# Reshaping a nanobody interface against a DUF167 protein

The nanobody (VHH) examined here covers a patch of strands and adjoining loops on a DUF167 domain-containing protein, where hydrophobic side chains lie among charged ones and exposed backbone. All structures and outcomes come from computational assessment of the interface, not from experiment.

Target sequence: MLYRVSVSFHKNYLTIKNDSIEIGIMEKPVKGKANAVIVKQIAKHLGVSKSKVRIIAGEKSQDKIIEVMS

Starting nanobody: QLQLQESGPGLVKPSETLSLTCTVSGGSISKPYTLWGWIRQPPGKGLEWIGDIYYLGETFYNPSLENRVTISVDTSKNQFSLKLSSVTAADTAVYYCARKAFDDRTGRIVKVRGQGTLVTVSS

Backbone model:
């Protein structure tokens, strides 16, 4: 399933509504590290392996398209 | 109503660079969660994906073409472009520009494309 993911910093939260995810992380935007945290938190919230969560567009953007495989 | 229109030379000589522009009207090219792309259909063959650009400049290319393709965006003109270098007769095709975006009602990716423009590679 594809999600429109909006990333924010300085808050820790995750909200899912239909195909949209709003995720806040406390980490500063050190790019590779922020993406790893985002993938980990989405996988944890959905109860899936991290290997099933992929950023398919927007690797360096706060506006990401993310695939979650079932 | 969103519309896409291809423009550029219809005839390109072998070894030269094919250059096309897609003009977007009825919507902004600078929209999050939106991919702008190029596809082509050689005569008598199926559609072939060339590449996409994510609205901030991140590009995705067909691996069979990636060493010859450049896709770029010009937000001030609400346009994006294709350059395909070192063309041969095999690059003769109808070229389409396209938009891939989420449908707000269904959450599915919806594709809108232009009417297409024939580019012939010939001496």
């Amino acid at each position: 399933m594809l999600y429109r993911v909006s990333v924010s910093f300085h808050k820790n939260y995750l909200t899912i509504k239909n195909d949209s995810i709003e995720i806040g992380i406390m980490e500063k935007p050190v790019k590779g590290k922020a993406n790893a945290v985002i993938v980990k938190q989405i996988a944890k919230h959905l109860g899936v392996s991290k290997s099933k969560v992929r950023i398919i567009a927007g690797e360096k953007s706060q506006d990401k398209i993310i695939e979650v495989m079932s | 109503q969103l519309q896409l229109q291809e423009s550029g030379p219809g005839l390109v000589k072998p070894s030269e660079t094919l250059s096309l522009t897609c003009t977007v009207s009825g919507g902004s090219i600078s929209k999050p969660y939106t991919l702008w792309g190029w596809i082509r259909q050689p005569p008598g063959k199926g559609l072939e994906w060339i590449g996409d650009i994510y609205y901030l400049g991140e590009t995705f290319y067909n691996p069979s073409l990636e060493n010859r393709v450049t896709i770029s965006v010009d937000t001030s003109k609400n346009q994006f472009s294709l350059k395909l270098s070192s063309v041969t007769a095999a690059d003769t095709a109808v070229y389409y520009c396209a938009r891939k975006a989420f449908d707000d009602r269904t959450g599915r990716i919806v594709k809108v494309r232009g009417q297409g423009t024939l580019v012939t590679v010939s001496s």

Numbering is sequential along each chain and follows no antibody scheme. At the start, the binder's Pro32 and Tyr33 in CDR1 and Tyr54 and Tyr55 in CDR2 gather around target Asp63. CDR2 also covers target Ala57 to Glu59, while CDR3 meets target Leu2, Arg4 and Ile65. Each trial alters the running best, initially the starting nanobody.

## Trial 1: P32R

P32R is a predicted gain for binding. In CDR1, proline only rests against target Asp63, whereas arginine forms a salt bridge with it. Pairing that acid with a positive charge probably accounts for the gain, and the variant becomes the running best.

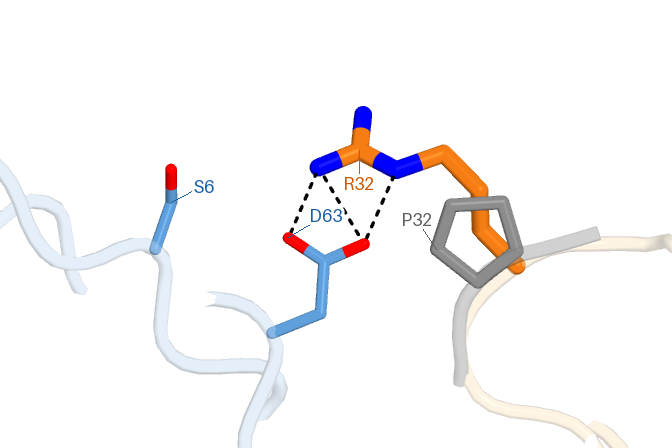
P32R near target Ser6 and Asp63, with the old side chain gray, the new one orange and target residues blue. The close-ups each come from a single predicted structure, whose polar contacts are dashed; the description keeps to bonds found in a majority of the models.

## Trial 2: R32G

In the R32G variant, predicted recognition of the target is far poorer than in the running best. The salt bridge disappears, and binder Tyr55 stops packing against target Asp63. New hydrogen bonds from CDR3 to target Asn18 and Ser20 do not compensate. Glycine may also loosen CDR1. Arg32 stays in the binder.

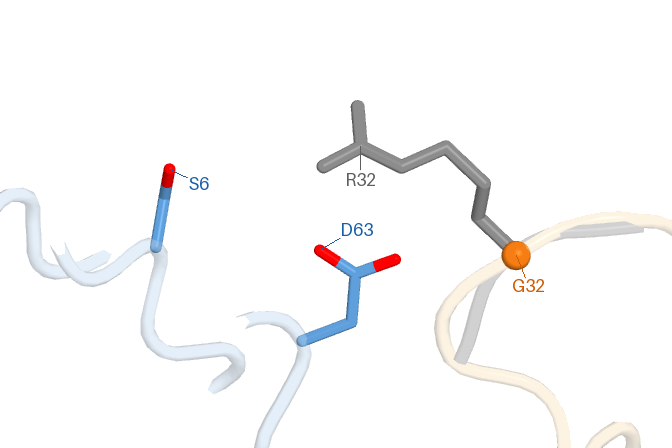
R32G beside target Ser6 and Asp63.

## Trial 3: G107N

If G107N goes ahead, the running best is expected to be outperformed. This CDR3 glycine only grazes target Arg4 and Asp19, while asparagine forms a backbone-to-backbone hydrogen bond with Asp19. Binder Thr106 and Arg108 gain hydrogen bonds to target Asn18, and binder Phe102 reaches target Ser20. A better-seated loop seems to outweigh the contacts that binder Tyr33 loses with target Val5 and Lys64. G107N is carried forward.

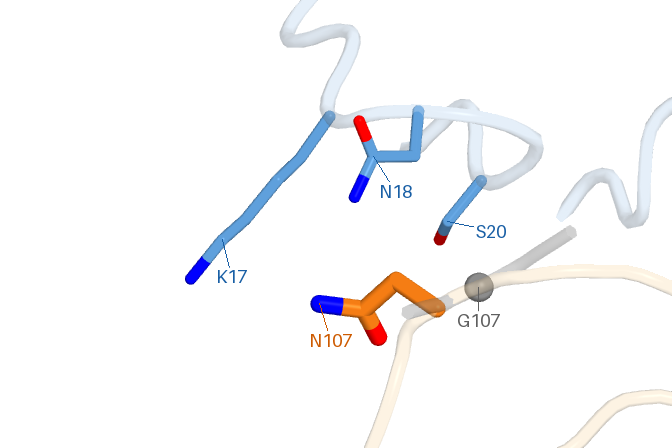
G107N near target Lys17, Asn18 and Ser20, with the old binder laid onto the new pose.

## Trial 4: F60W

With F60W, modelled binding stays about level with the running best. In CDR2, phenylalanine lies against target Ile56 and Ala57, while the larger tryptophan meets target Leu2, Ile56 and Glu67. Binder Tyr33 regains a hydrogen bond to the target backbone, but binder Tyr54 loses one. The changes appear to cancel, and the replacement is not kept.

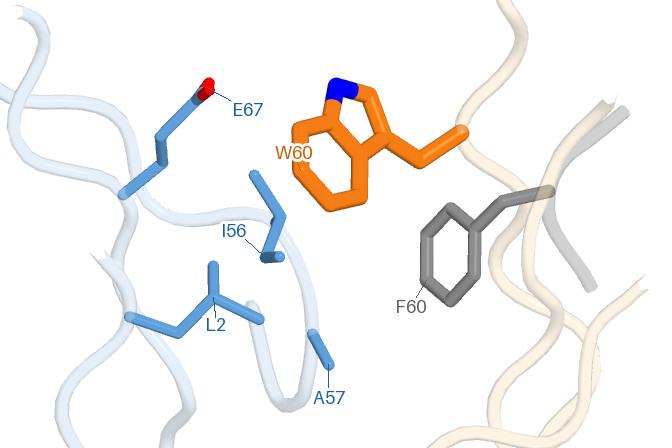
F60W among target Leu2, Ile56, Ala57 and Glu67.

## Trial 5: Y33T and Y54H

Together, Y33T and Y54H are a large predicted loss for binding. Binder Tyr33 packs against target Arg4, Asp63 and Ile65, binder Tyr54 against target Ala57, Gly58 and Ile65, and both hydrogen-bond to that aspartate. Smaller residues probably cannot span these contacts, but the variant cannot be placed reliably, and neither replacement can be blamed alone. Both tyrosines stay.

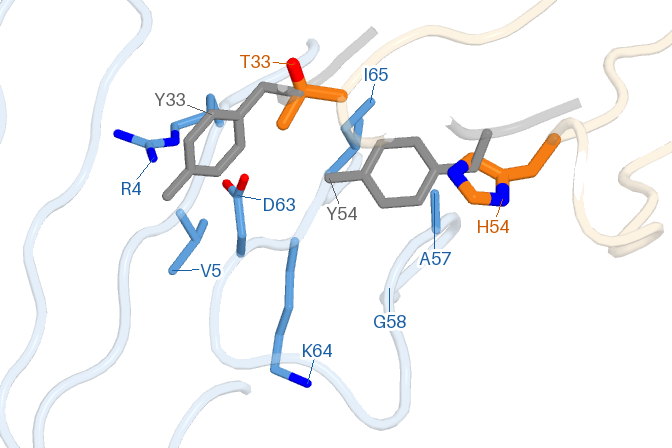
Y33T and Y54H with target Arg4, Ala57, Gly58, Asp63 and Ile65.

## Trial 6: R32P

In the R32P variant, computed recognition is poorer than in the running best. Restoring the original proline removes the salt bridge to target Asp63 and leaves no stable contact in its place. This agrees with the first trial, and arginine is retained.

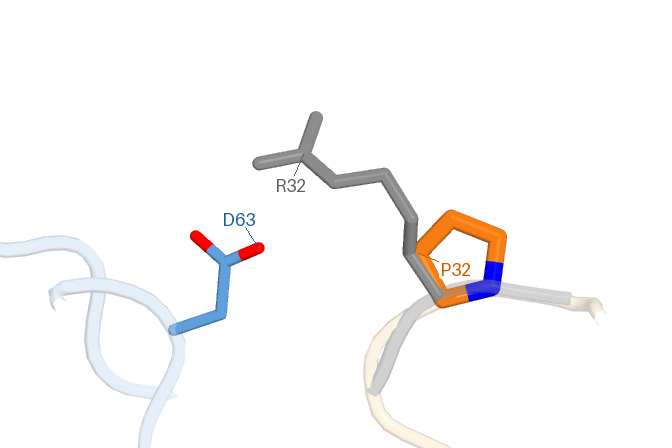
R32P beside target Asp63.

## Trial 7: L56G

If L56G is made, the running best is predicted to remain the better binder. This CDR2 leucine only brushes target Ser61 and Asp63, and glycine makes no lasting contact, so the contacts explain little. Glycine might add unhelpful flexibility beside binder Tyr54 and Tyr55. Leucine stays.

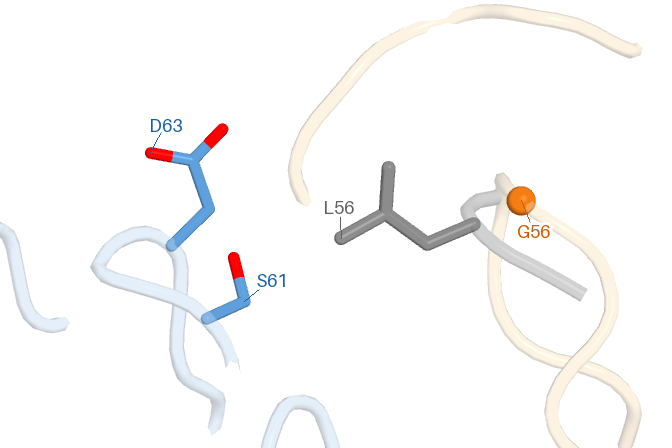
L56G near target Ser61 and Asp63.

## Trial 8: Y33R and T106Y

With Y33R and T106Y, predicted binding deteriorates sharply. In the running best, Tyr33 packs on target Arg4 and hydrogen-bonds to target Asp63, while the backbone of binder Thr106 bonds to target Asn18. The variant has no trustworthy pose. Repulsion between the new arginine and target Arg4 is plausible, but so is crowding by the new CDR3 tyrosine. Both are discarded.

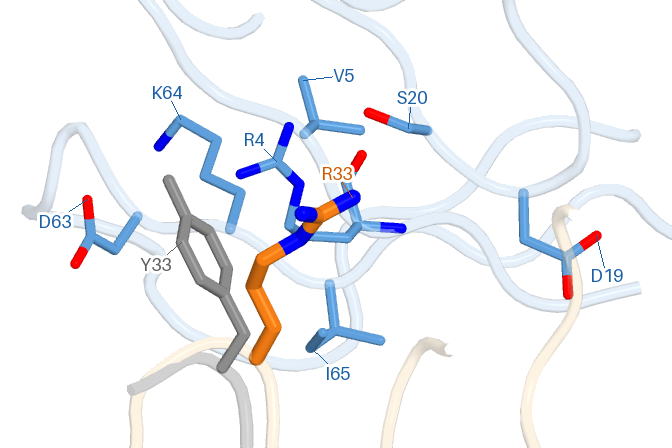
Y33R near target Arg4, Asp63 and Ile65, with the variant laid onto the earlier design's pose.

## Trial 9: R32N and F60Y

The combination of R32N and F60Y is computed to be roughly binding-neutral. Asparagine gives up the salt bridge to target Asp63. Tyrosine no longer packs on target Ile56, but keeps Ala57 and adds a hydrogen bond to the backbone of target Gly58. Binder Leu35 also reaches target Ala57. These gains may offset the missing charge pair, though the effects are not separated. The running best is unchanged.

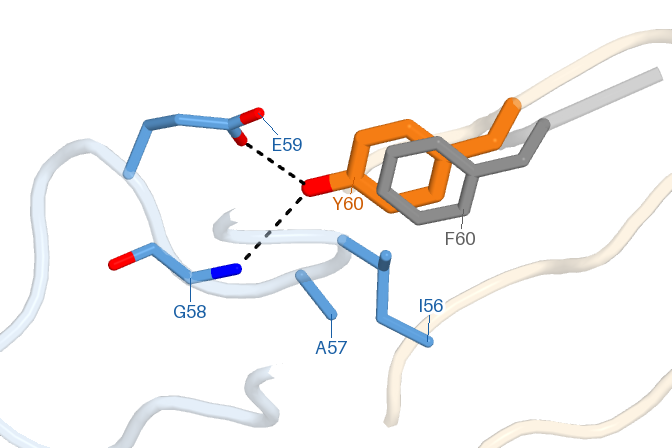
F60Y alongside target Ile56, Ala57, Gly58 and Glu59.

## Trial 10: E58L

In the E58L variant, modelled recognition is far poorer than in the running best. Binder Glu58, in CDR2, accepts a hydrogen bond from the backbone of target Gly58, which a leucine side chain cannot do. No dependable pose emerges, so the need for a polar partner here is an inference. The replacement is dropped.

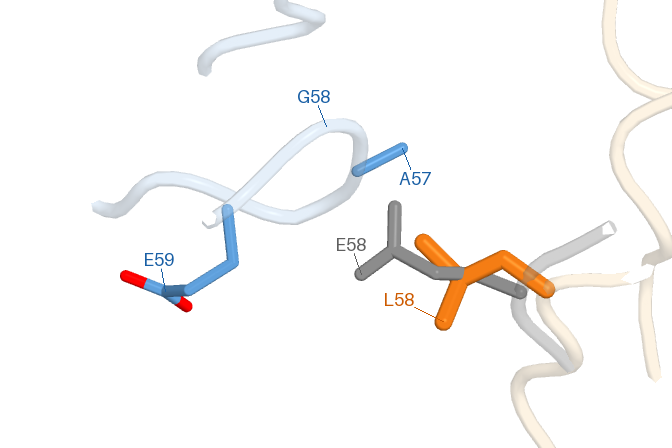
E58L near target Ala57, Gly58 and Glu59, with the variant laid onto the earlier design's pose.

## Trial 11: R32W

If R32W goes ahead, the running best is expected to be much the better binder. Tryptophan cannot form the salt bridge to target Asp63, and the variant's placement is uncertain. Since proline also lacks the bridge yet costs less, the bulky ring may be an added burden. Arginine remains.

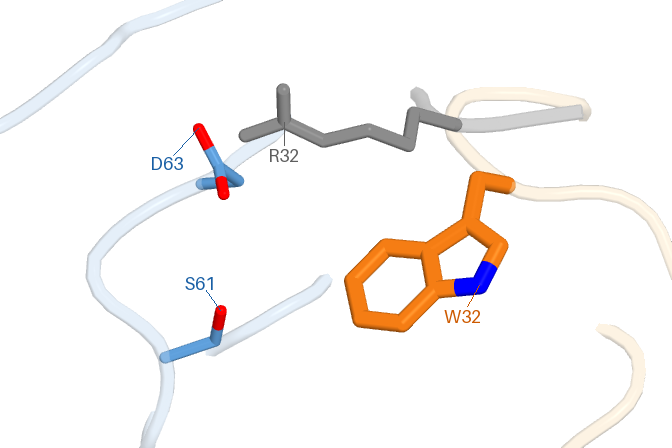
R32W beside target Ser61 and Asp63.

## Trial 12: L56I and R108Q

With L56I and R108Q, computed binding falls far below that of the running best. Isoleucine, like leucine, hardly reaches the target. In CDR3, Arg108 hydrogen-bonds to target Asn18 and forms a salt bridge with target Asp19, whereas glutamine merely rests against Asp19. Those lost polar contacts are a plausible cause, but an effect of isoleucine on CDR2 cannot be excluded. Neither is kept.

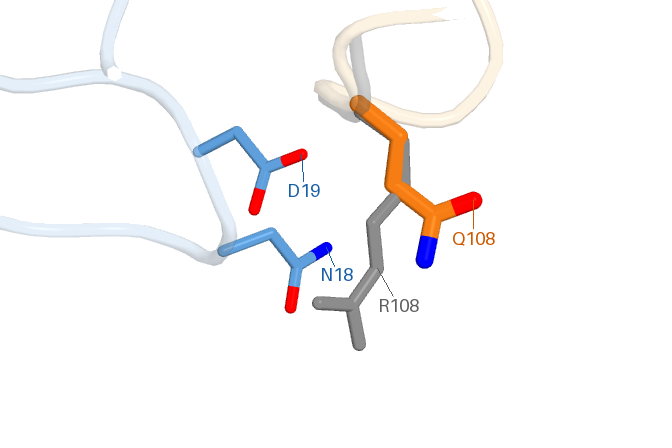
R108Q beside target Asn18 and Asp19.

## Trial 13: Y54K and E58N

Y54K with E58N is a large predicted loss for binding. Lysine removes the ring that covers target Ala57, Gly58 and Ile65, and asparagine removes the carboxylate that bonds to the backbone of target Gly58. CDR2 also becomes more positive. Without a reliable pose, the share of each change is unknown, and both are set aside.

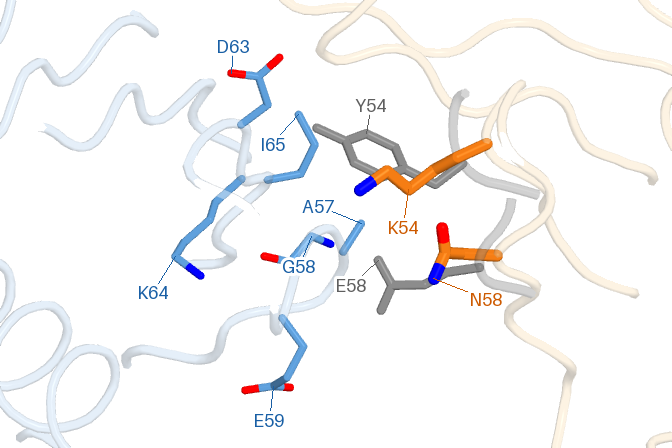
Y54K and E58N near target Ala57, Gly58, Asp63 and Ile65, with the variant laid onto the earlier design's pose.

## Trial 14: F102G

In the F102G variant, recognition is predicted to be much poorer than in the running best. The CDR3 phenylalanine packs against target Arg4 and Ser20, while glycine only skims target Leu2 and Ile56. Binder Thr106 and Asn107 also lose their backbone hydrogen bonds to target Asn18 and Asp19, suggesting that the ring helps position its whole loop. Phenylalanine stays.

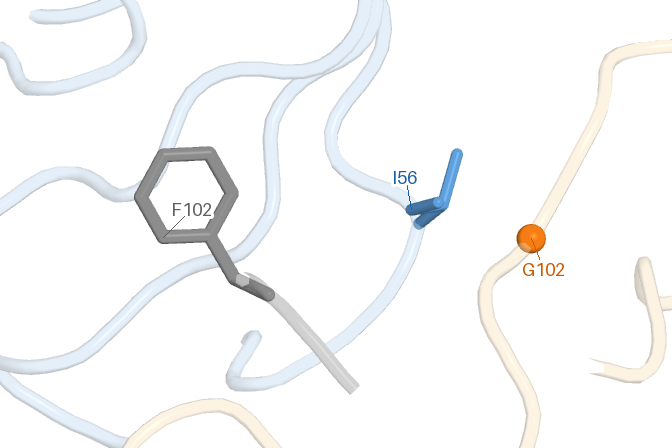
F102G near target Ile56, with the old binder laid onto the new pose.

## Trial 15: Y54V

If Y54V is made, the running best is expected to remain far ahead as a binder. Valine still touches target Ala57, but loses tyrosine's packing on target Gly58 and Ile65 and its hydrogen bond to the backbone of target Asp63. Neighbouring binder Tyr55 lets go of that aspartate too. Hydrophobicity without reach seems insufficient here, and tyrosine is retained.

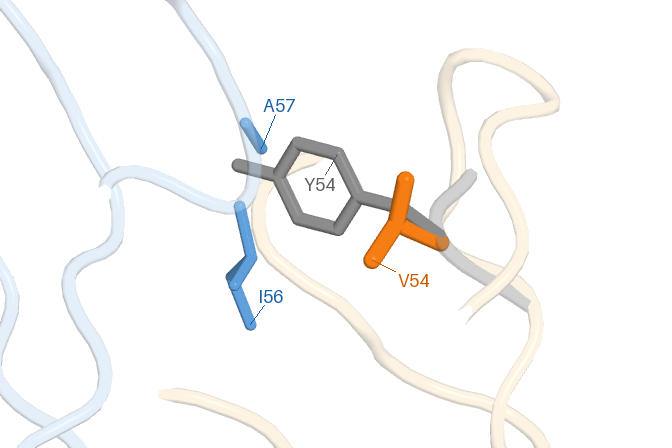
Y54V near target Ile56 and Ala57, with the old binder laid onto the new pose.

## Trial 16: E58D and F60S

With E58D and F60S, predicted binding improves on the running best. The shorter aspartate preserves the hydrogen bond to the backbone of target Gly58. Serine exchanges phenylalanine's packing on target Ile56 and Ala57 for a hydrogen bond to the Ile56 backbone. Binder Tyr54 and Asn107 gain packing on target Asp63 and Lys17, respectively. Short polar side chains may suit this exposed backbone, although neither replacement is tested alone. Both are carried forward.

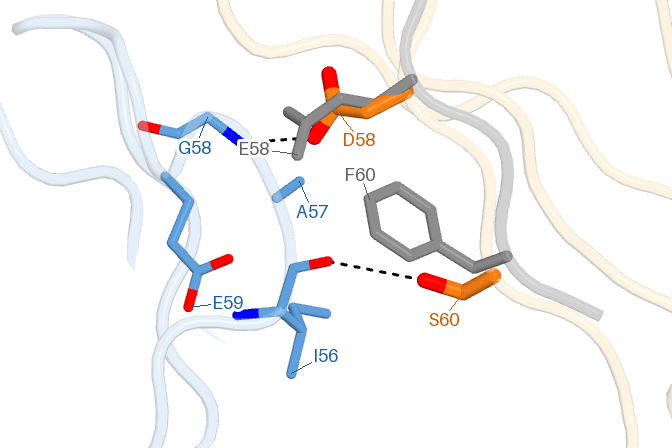
E58D and F60S alongside target Ile56, Ala57, Gly58 and Glu59.

## Trial 17: K31T and N107G

Together, K31T and N107G are a modelled loss for binding. Binder position 31 makes no stable contact with either side chain. Glycine at 107 keeps the backbone hydrogen bonds to target Asp19 and Ser20, but lacks asparagine's side-chain bonds to target Arg4 and Ser20 and its packing on Lys17 and Ser20. With the third trial, this suggests that the asparagine side chain matters. Neither replacement is adopted.

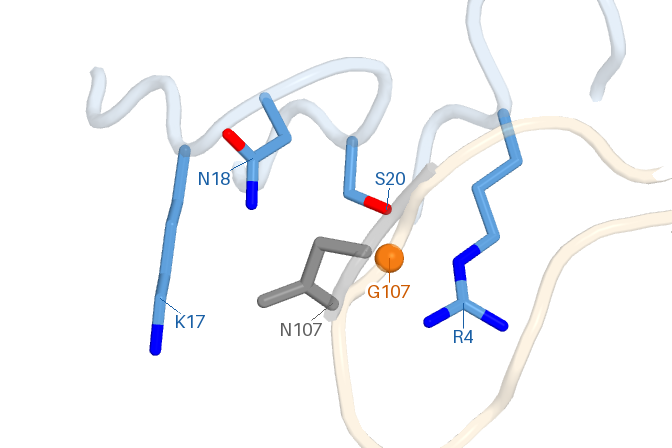
N107G among target Arg4, Lys17, Asn18 and Ser20.

## Trial 18: Y55L and D103E

In the variant with Y55L and D103E, computed recognition is far poorer than in the running best. Leucine still packs against target Asp63 but cannot supply tyrosine's hydrogen bond. In CDR3, aspartate only grazes target Arg4, and glutamate holds no contact. The pose shifts, and binder Tyr33 and Asp58 lose their hydrogen bonds to target Asp63 and Gly58. Disruption around target Asp63 may be responsible, though the replacements are not separated. Both are dropped.

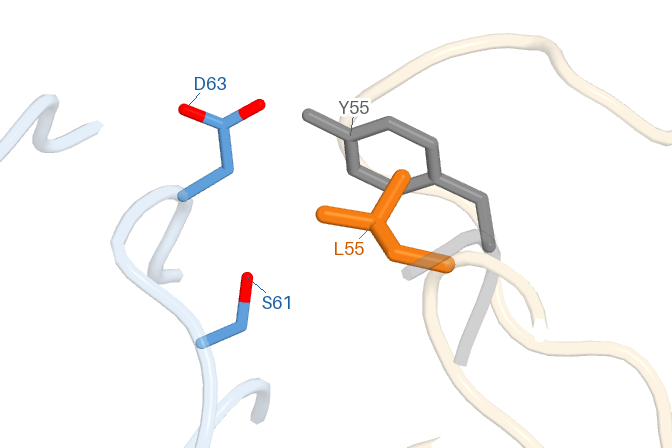
Y55L near target Ser61 and Asp63, with the old binder laid onto the new pose.

## The overall best design

The best design carries P32R, E58D, F60S and G107N, and is predicted to bind far better than the starting nanobody, with a confidently modelled interface.

Final sequence: QLQLQESGPGLVKPSETLSLTCTVSGGSISKRYTLWGWIRQPPGKGLEWIGDIYYLGDTSYNPSLENRVTISVDTSKNQFSLKLSSVTAADTAVYYCARKAFDDRTNRIVKVRGQGTLVTVSS

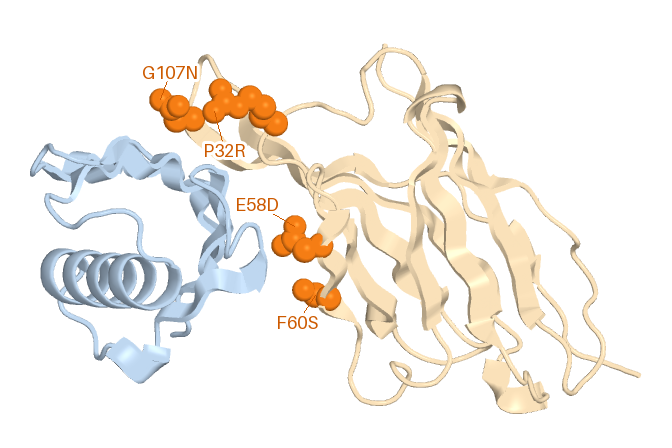
The whole final complex, with the target pale blue, the binder pale orange and side chains that differ from the start as orange spheres.

## What this target wants from a binder

The predictions favor surrounding target Asp63 with binder tyrosines at 33, 54 and 55, each combining ring packing with a hydrogen bond. Arginine at binder position 32 adds a salt bridge, although asparagine is tolerated there alongside F60Y. Along the backbone of target Ile56 to Gly58, the favored binder pair is short and polar: aspartate at 58 with serine at 60. A larger ring at 60 brings no clear predicted benefit.

In CDR3, the predictions favor an aromatic Phe102 against target Arg4, with binder Asn107 and probably Arg108 supplying polar contacts to the target stretch from Lys17 to Ser20. Binder Asp104 forms a salt bridge with target Arg4 in both the starting and final designs, but is never varied.

The predictions argue against glycine at binder positions 32, 56, 102 and 107, proline or tryptophan at 32, a small aliphatic residue at 54, and leucine in place of the acid at 58. Every variant that gives up one of the three tyrosines, alone or with another replacement, is predicted to bind far worse.